# A nanobody interface on a PemK-like protein from Trueperella

The nanobody covered a surface of the Trueperella PemK-like protein formed by a helix near the C-terminus, the tail that follows it, and an adjoining patch of strands and loops. Experiments played no part in this work: the structures and the effects on binding were all predicted by computation.

Target sequence: MGAILDFLLDVFFTDDVVEGLFQRFRRAKPAKGPKKIGAYDDGAGSLITGQIVEARLKGHGKTKALVLDPHAVSLVALTDHPGPGAFELASLAATKVGRLYALPSVVYKASDSMCKPIRGQKRLPKADFERVVELIPN

Starting nanobody: QVQLVEYGGGSVQAGGYLRLSCVASGSNFFKLNMGWYRQAPGKERELVASINVLFERDYADSVKGRFTISRDNAKNTVYLQMNSLKPEDTAVYYCAAKRVRDPDYRYWGQGTQVTVSS

The predicted pose of the binder on its target:
């Protein structure tokens, strides 16, 4: 409960993804009423849409995952194994995590505390993210 | 296939605030890019704010700093918080949706009236 709201102090553009900075600002109680555009009200803890994290997922244990919705902590599992239903994220091949495949058949729900962002790993590019979203079953 | 219903319209005095919501039914909401449009009498419909599946937001210049769009995928709902309302904001407000990579908004609500009096 409180962890989701602890990020309301941040001015997103000046404080980047350094976890220590987020912890310094976590204690502030959110103000009632509207906030300025740019204040981060829709972030959940340290998670950002399109971020790649290590997460504990039911049926997978500890694995890499793509953050679909940082508020609900909705995730798609990633695997380093090609196969049926695995969608290649070619844009990752030259990045820290390397070649990975999305498994969009199941959307997992987790908590912010079960996810650890991979430091130095950039978010999935928009085009790839949109492709993964298209492949999630209705 | 996707049905959109707006709530929260009404009359307020200038300087006031309203919060609009739009509830989606049908297809998976989290796969949709969402927008709020408005149309005042005698004027063309204009985009007010948008939020995509990555939670990236965009605003018309006339509402920047006053309006905030947000979405709650668990509730299939998109919101428009409207602060510091001006008479010029008086319009019918429409919720709109499109699938990712579709250039055009295909799904539209029936609209909700917002009236801002001096």
């Amino acid at each position: 409960m409180g962890a989701i709201l602890d990020f309301l102090l941040d001015v997103f553009f000046t404080d980047d993804v350094v976890e220590g900075l987020f912890q310094r600002f976590r204690r502030a109680k959110p103000a009632k009423g509207p906030k300025k555009i740019g204040a981060y009200d829709d972030g959940a803890g340290s998670l950002i849409t399109g971020q790649i994290v290590e997460a504990r997922l039911k049926g997978h244990g500890k694995t890499k995952a793509l953050v679909l919705d940082p508020h609900a902590v909705s995730l798609v599992a990633l695997t380093d194994h090609p196969g049926p239903g695995a969608f290649e994220l070619a844009s990752l091949a030259a990045t820290k995590v390397g070649r990975l495949y999305a498994l969009p058949s199941v959307v997992y729900k987790a908590s912010d505390s079960m996810c650890k962002p991979i430091r130095g790993q950039k978010r999935l590019p928009k085009a790839d993210f949109e492709r993964v979203v298209e492949l999630i079953p209705n | 296939q996707v049905q959109l219903v707006e709530y929260g319209g009404g009359s307020v005095q200038a300087g006031g605030y309203l919060r609009l919501s739009c509830v989606a039914s049908g297809s998976n909401f989290f796969k949709l890019n969402m927008g709020w449009y408005r149309q005042a009498p005698g004027k063309e419909r204009e985009l007010v704010a948008s939020i995509n599946v990555l939670f990236e937001r965009d605003y018309a210049d006339s509402v920047k700093g006053r309006f905030t769009i947000s979405r709650d995928n668990a509730k299939n709902t998109v919101y428009l918080q409207m602060n510091s309302l001006k008479p010029e904001d008086t319009a019918v407000y429409y919720c709109a949706a499109k699938r990712v990579r579709d250039p055009d908004y295909r799904y539209w609500g029936q609209g909700t009236q917002v009236t801002v009096s001096s």

Residues were numbered sequentially along each chain, not by an antibody scheme. Each mutant was made from the running best, initially the starting nanobody, and compared with it.

## The helix and the tail

The first mutant was N28Y+L54S. In CDR1, the binder's N28 had hydrogen-bonded to N138 and the backbone of P137 in the target's tail, while L54 in CDR2 had rested against K126 and F129 of the helix. The pair came out far behind in the prediction. Y28 touched N138 without the hydrogen bonds, S54 kept only F129, and the pose shifted, breaking the salt bridge from binder R57 to target D42. Lost polar contacts and poorer nonpolar cover of the helix may both have mattered.

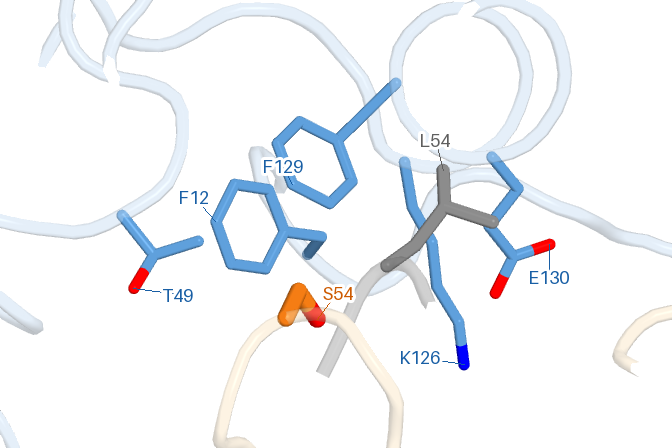
L54S near target K126 and F129, with the old side chain gray, the new one orange and target residues blue. Only one of the repeated predictions is pictured each time, with dashes for its possible hydrogen bonds; the text counts only contacts that most of the models share.

E56I+R101A replaced two charged residues. Binder E56 had formed a salt bridge with target K126, and R101 in CDR3 had formed one with E134, despite lying near the target's positive R131. In the prediction, this mutant fell far behind. It could not be placed reliably on the target, suggesting that one or both bridges helped to position the binder.

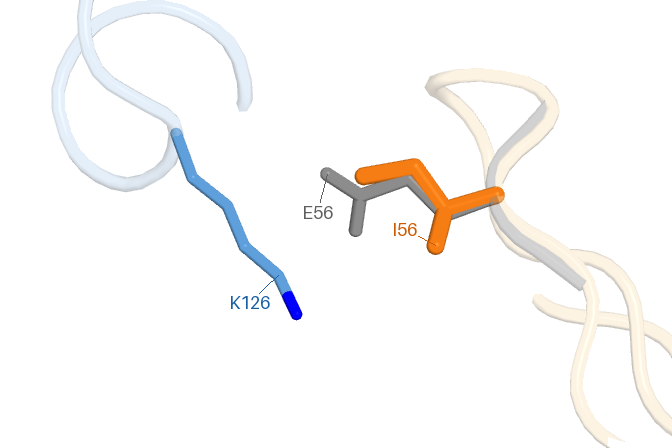
E56I beside target K126, laid onto the earlier design's pose.

## The patch around D69 and the helix's acidic face

In F55H+V100E, the original F55 of CDR2 had lain against target T49, D69, P70 and H71, and V100 of CDR3 against E130 and E134. The prediction put the mutant far behind, with no dependable pose. Histidine offered a smaller, more polar ring, and glutamate may have been repelled by the two acidic helix residues.

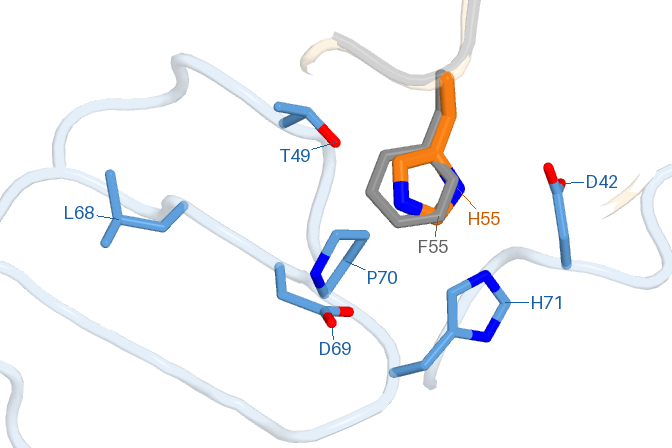
F55H near target T49, D69, P70 and H71, laid onto the earlier design's pose.

F30D+F55I exchanged the same ring together with binder F30, which had touched I136 in the target's tail. This combination came out far behind, and its modelled placement was uncertain. A charge beside nonpolar I136 could have been costly, as could the loss of a flat aromatic face at position 55.

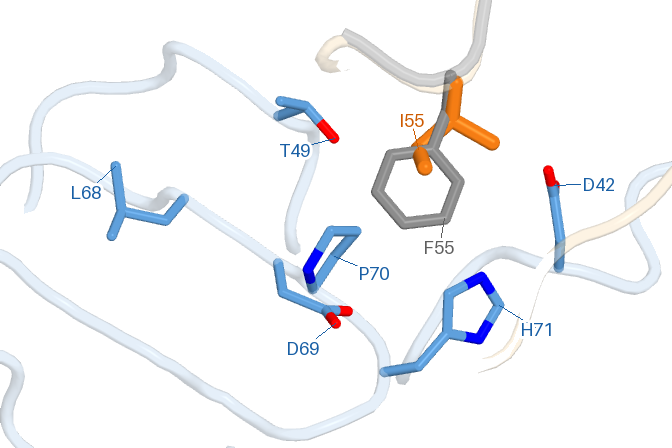
F55I near target D69, P70 and H71, laid onto the earlier design's pose.

F55R+V100R put arginine at two binder positions with acidic target neighbours, D69 for F55 and E130 and E134 for V100. The result lay far behind in the prediction, and no trustworthy pose emerged. Although the charges looked complementary, these sites may have depended more on close nonpolar fit than on electrostatic attraction.

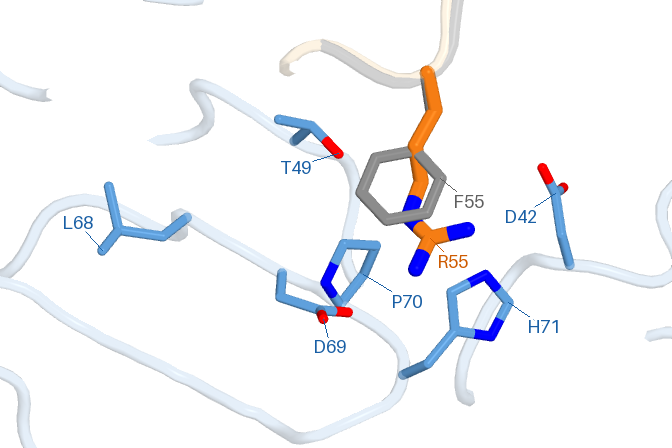
F55R near target D42, T49 and D69, laid onto the earlier design's pose.

R57T+V100M altered the CDR2 arginine that had paired with target D42 and the valine that had touched E130 and E134. It came out ahead in the prediction and became the running best. T57 made no lasting contact, whereas M100 reached V133 as well as both glutamates. As the pose shifted, binder F30 also met V133, and L54 gained a backbone hydrogen bond to target T49. The D42 bridge thus appeared dispensable, although neither change could be credited separately.

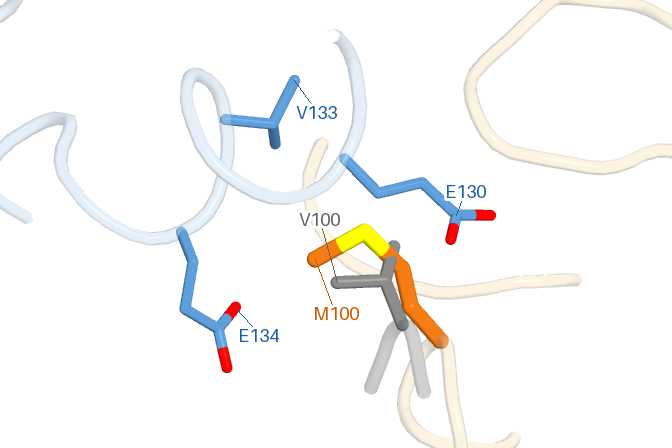
V100M beside target E130, V133 and E134.

## CDR2 between the patch and the helix

With T57 and M100 carried forward, F55H+E56W changed the ring on the D69 patch and the glutamate paired with target K126. The mutant landed far behind the running best, without a reliable predicted pose. Tryptophan could not replace the charge pairing, and histidine may have covered the patch less well.

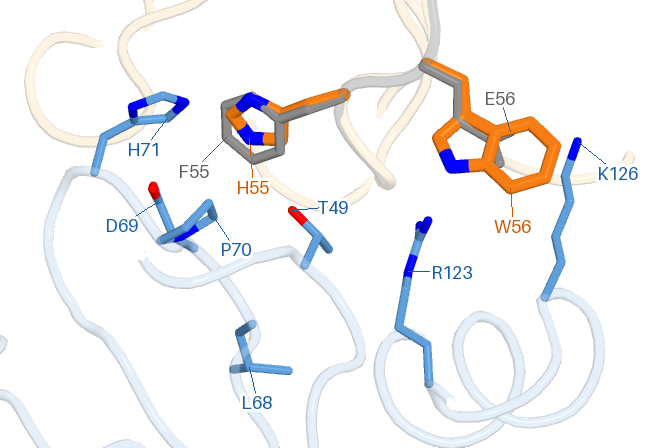
F55H+E56W near target D69, P70 and K126, laid onto the earlier design's pose.

F55R+E56M replaced the same partners of the patch and of target K126. It came out far behind in the prediction. In a shifted pose, R55 formed a salt bridge with target D69, a hydrogen bond to T49 and a backbone-to-backbone hydrogen bond with D41. M56 lay against target Y40, and binder L54 lost its bond to T49. The new polar contacts apparently did not repay the loss of the ring, the K126 bridge or both.

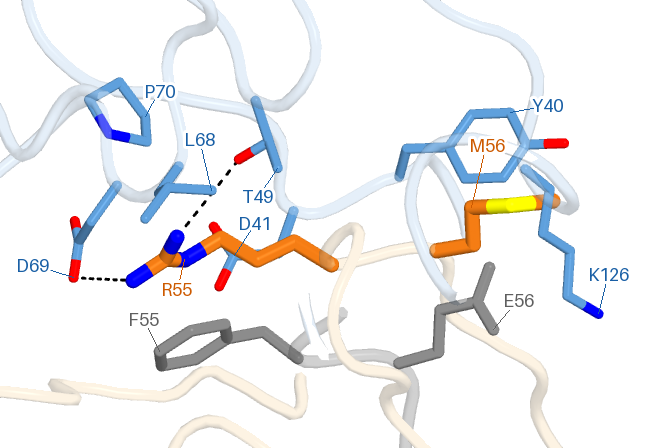
F55R+E56M among target Y40, D41, T49, D69 and K126.

L54H+F55H changed the ring on the patch and the neighbouring leucine, which had touched target T49, K126 and F129. Here the prediction left the mutant far behind. The binder moved, with H54 retaining K126 and F129 and hydrogen-bonding to E130, and H55 touching D69 and hydrogen-bonding to T49. Framework N73 settled against target D69, but binder K31 lost its bond to the E134 backbone. Hydrogen bonds at these positions seemed a poor substitute for hydrophobic burial.

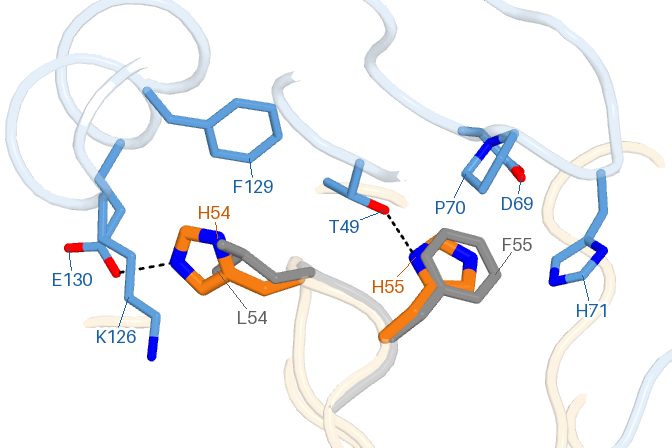
L54H+F55H near target T49, D69, F129 and E130, with the old binder laid onto the new pose.

In N28T+N52W, binder N28 had by now only rested against target N138, and N52 had grazed K126. The mutant came out far behind in the prediction. T28 still touched N138, and W52 leaned on K126 in a shifted pose. These contacts did not explain the setback.

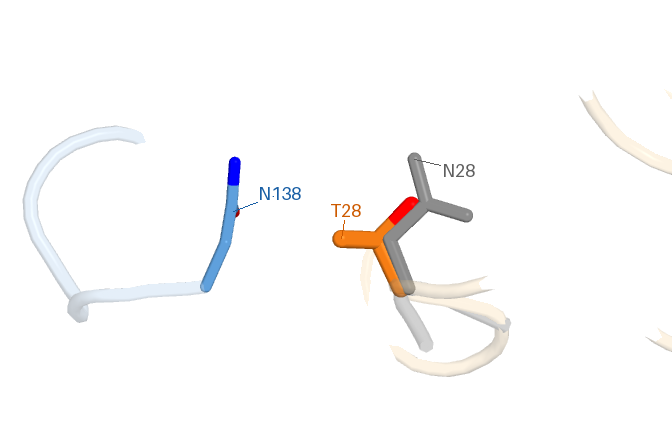
N28T beside target N138, with the old binder laid onto the new pose.

L54D+F55K introduced charges where leucine had met target T49, K126 and F129 and phenylalanine had covered the D69 patch. The prediction placed it far behind and gave no secure pose. Stripping water from charged groups beside F129 and P70 probably cost more than any pairing with K126 or D69 could return.

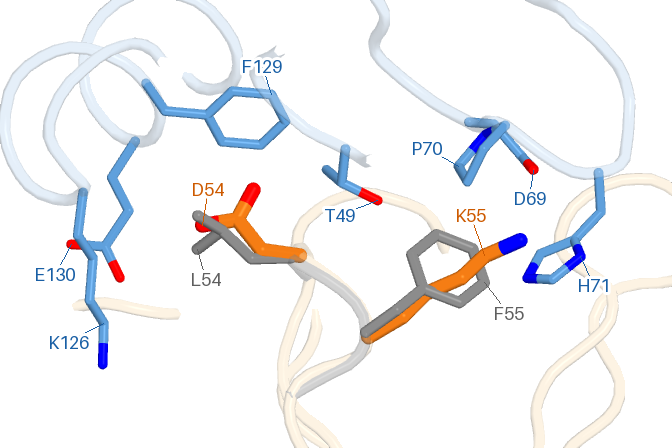
L54D+F55K near target D69, P70, K126 and F129, laid onto the earlier design's pose.

S27T+L54F combined a change at binder S27, which had only brushed target N138, with one at the leucine beside T49, K126 and F129. This pair finished far behind in the prediction. T27 remained peripheral, while F54 kept those neighbours and added R123. In the shifted pose, binder N28 regained its bond to P137, N73 pressed on D69 and R101 on E134, but F55 lost P70. The larger side chain may have displaced the adjacent ring, an effect that extra contacts did not offset.

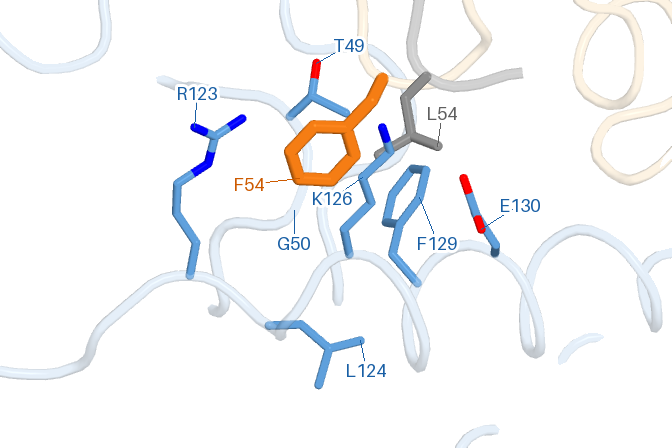
L54F among target T49, R123, K126 and F129.

## CDR1 and its neighbouring contacts

F30I+M100V changed the phenylalanine that had touched target V133 and I136, and restored valine where methionine had spanned E130, V133 and E134. It came out ahead in the prediction and became the running best, retaining T57. I30 now lay against target L68, and V100 against E130 alone. Binder N28 recovered its bond to the P137 backbone, V53 reached V133 and N73 rested on D69, while L54 lost its bond to T49. The smaller side chains may have let the surrounding loops seat better, though their separate effects remained unknown.

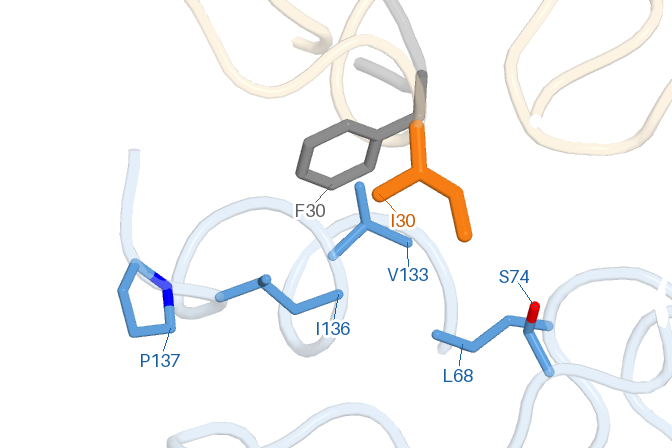
F30I near target L68, V133 and I136.

K31D+F55T was made on that background. Binder K31 had lain along target V133, E134 and I136, hydrogen-bonding to N138 and the backbones of E134 and I136, while F55 had covered D69, P70 and H71. The mutant trailed far behind in the prediction, and its pose was unresolved. Aspartate, short and negative, could not donate lysine's hydrogen bonds, and removal of the ring may have added to the loss.

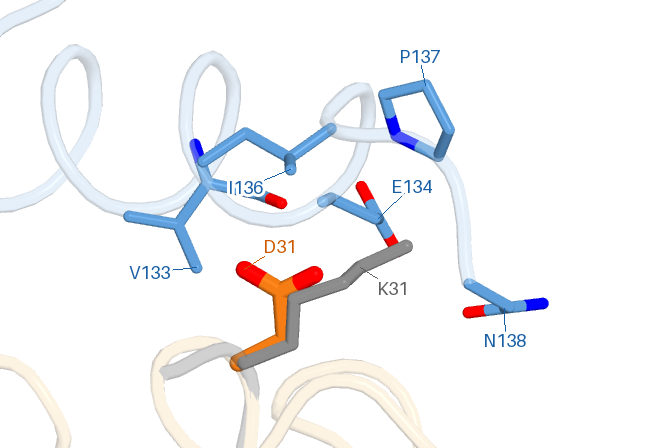
K31D near target E134, I136 and N138, laid onto the earlier design's pose.

N28I+F55G replaced the asparagine that had touched target N138 and bonded to the P137 backbone, along with the ring over D69, P70 and H71. It came out far behind in the prediction. I28 kept only the N138 contact, G55 had no stable partner, and the shifted pose parted binder V53 from target V133. An uncovered patch and the missing hydrogen bond were both plausible causes.

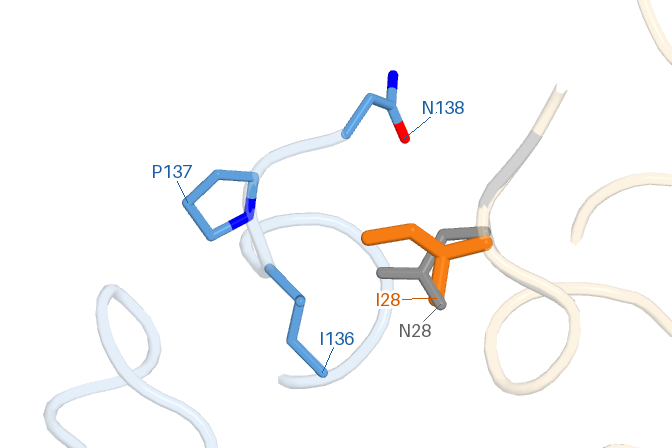
N28I near target P137 and N138, with the old binder laid onto the new pose.

## The interface as a whole

The best design overall was F30I+R57T, with position 100 returned to its original valine. It came out far ahead of the starting nanobody in the prediction, and its interface was modelled with confidence.

Final nanobody: QVQLVEYGGGSVQAGGYLRLSCVASGSNFIKLNMGWYRQAPGKERELVASINVLFETDYADSVKGRFTISRDNAKNTVYLQMNSLKPEDTAVYYCAAKRVRDPDYRYWGQGTQVTVSS

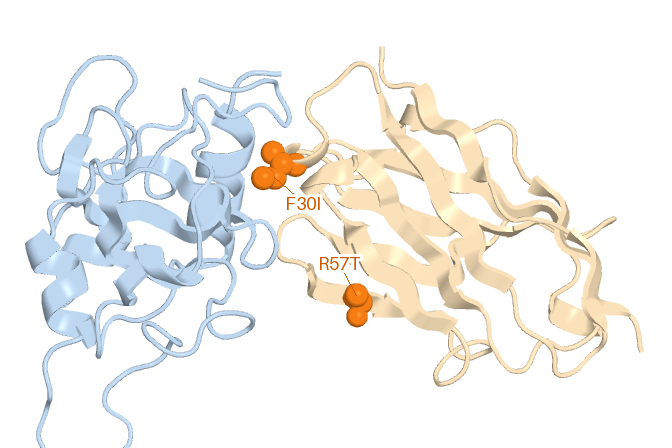
The final complex, with the target pale blue, the binder pale orange and the side chains of I30 and T57 as orange spheres.

The predictions favored a hydrophobic centre in CDR2, with the binder's V53 on target F129 and V133, L54 on K126 and F129, and F55 across D69, P70 and H71. Around it, binder K31 and N28 donated hydrogen bonds to the end of the helix and the tail, N73 bonded to D69, and E56 and R101 supplied opposite charges to target K126 and E134. Compact nonpolar side chains suited positions 30 and 100 in combination, and position 57 needed no salt bridge.

The predictions disfavored every mutant that replaced F55, L54, E56 or N28, as well as those that removed K31 or R101 or placed a charge at position 100. Because changes always came in pairs, these remained inferences, best supported at F55. On this surface, the predictions favored keeping well-fitted nonpolar side chains over exchanging them for polar or charged ones, even where an opposite charge lay close by.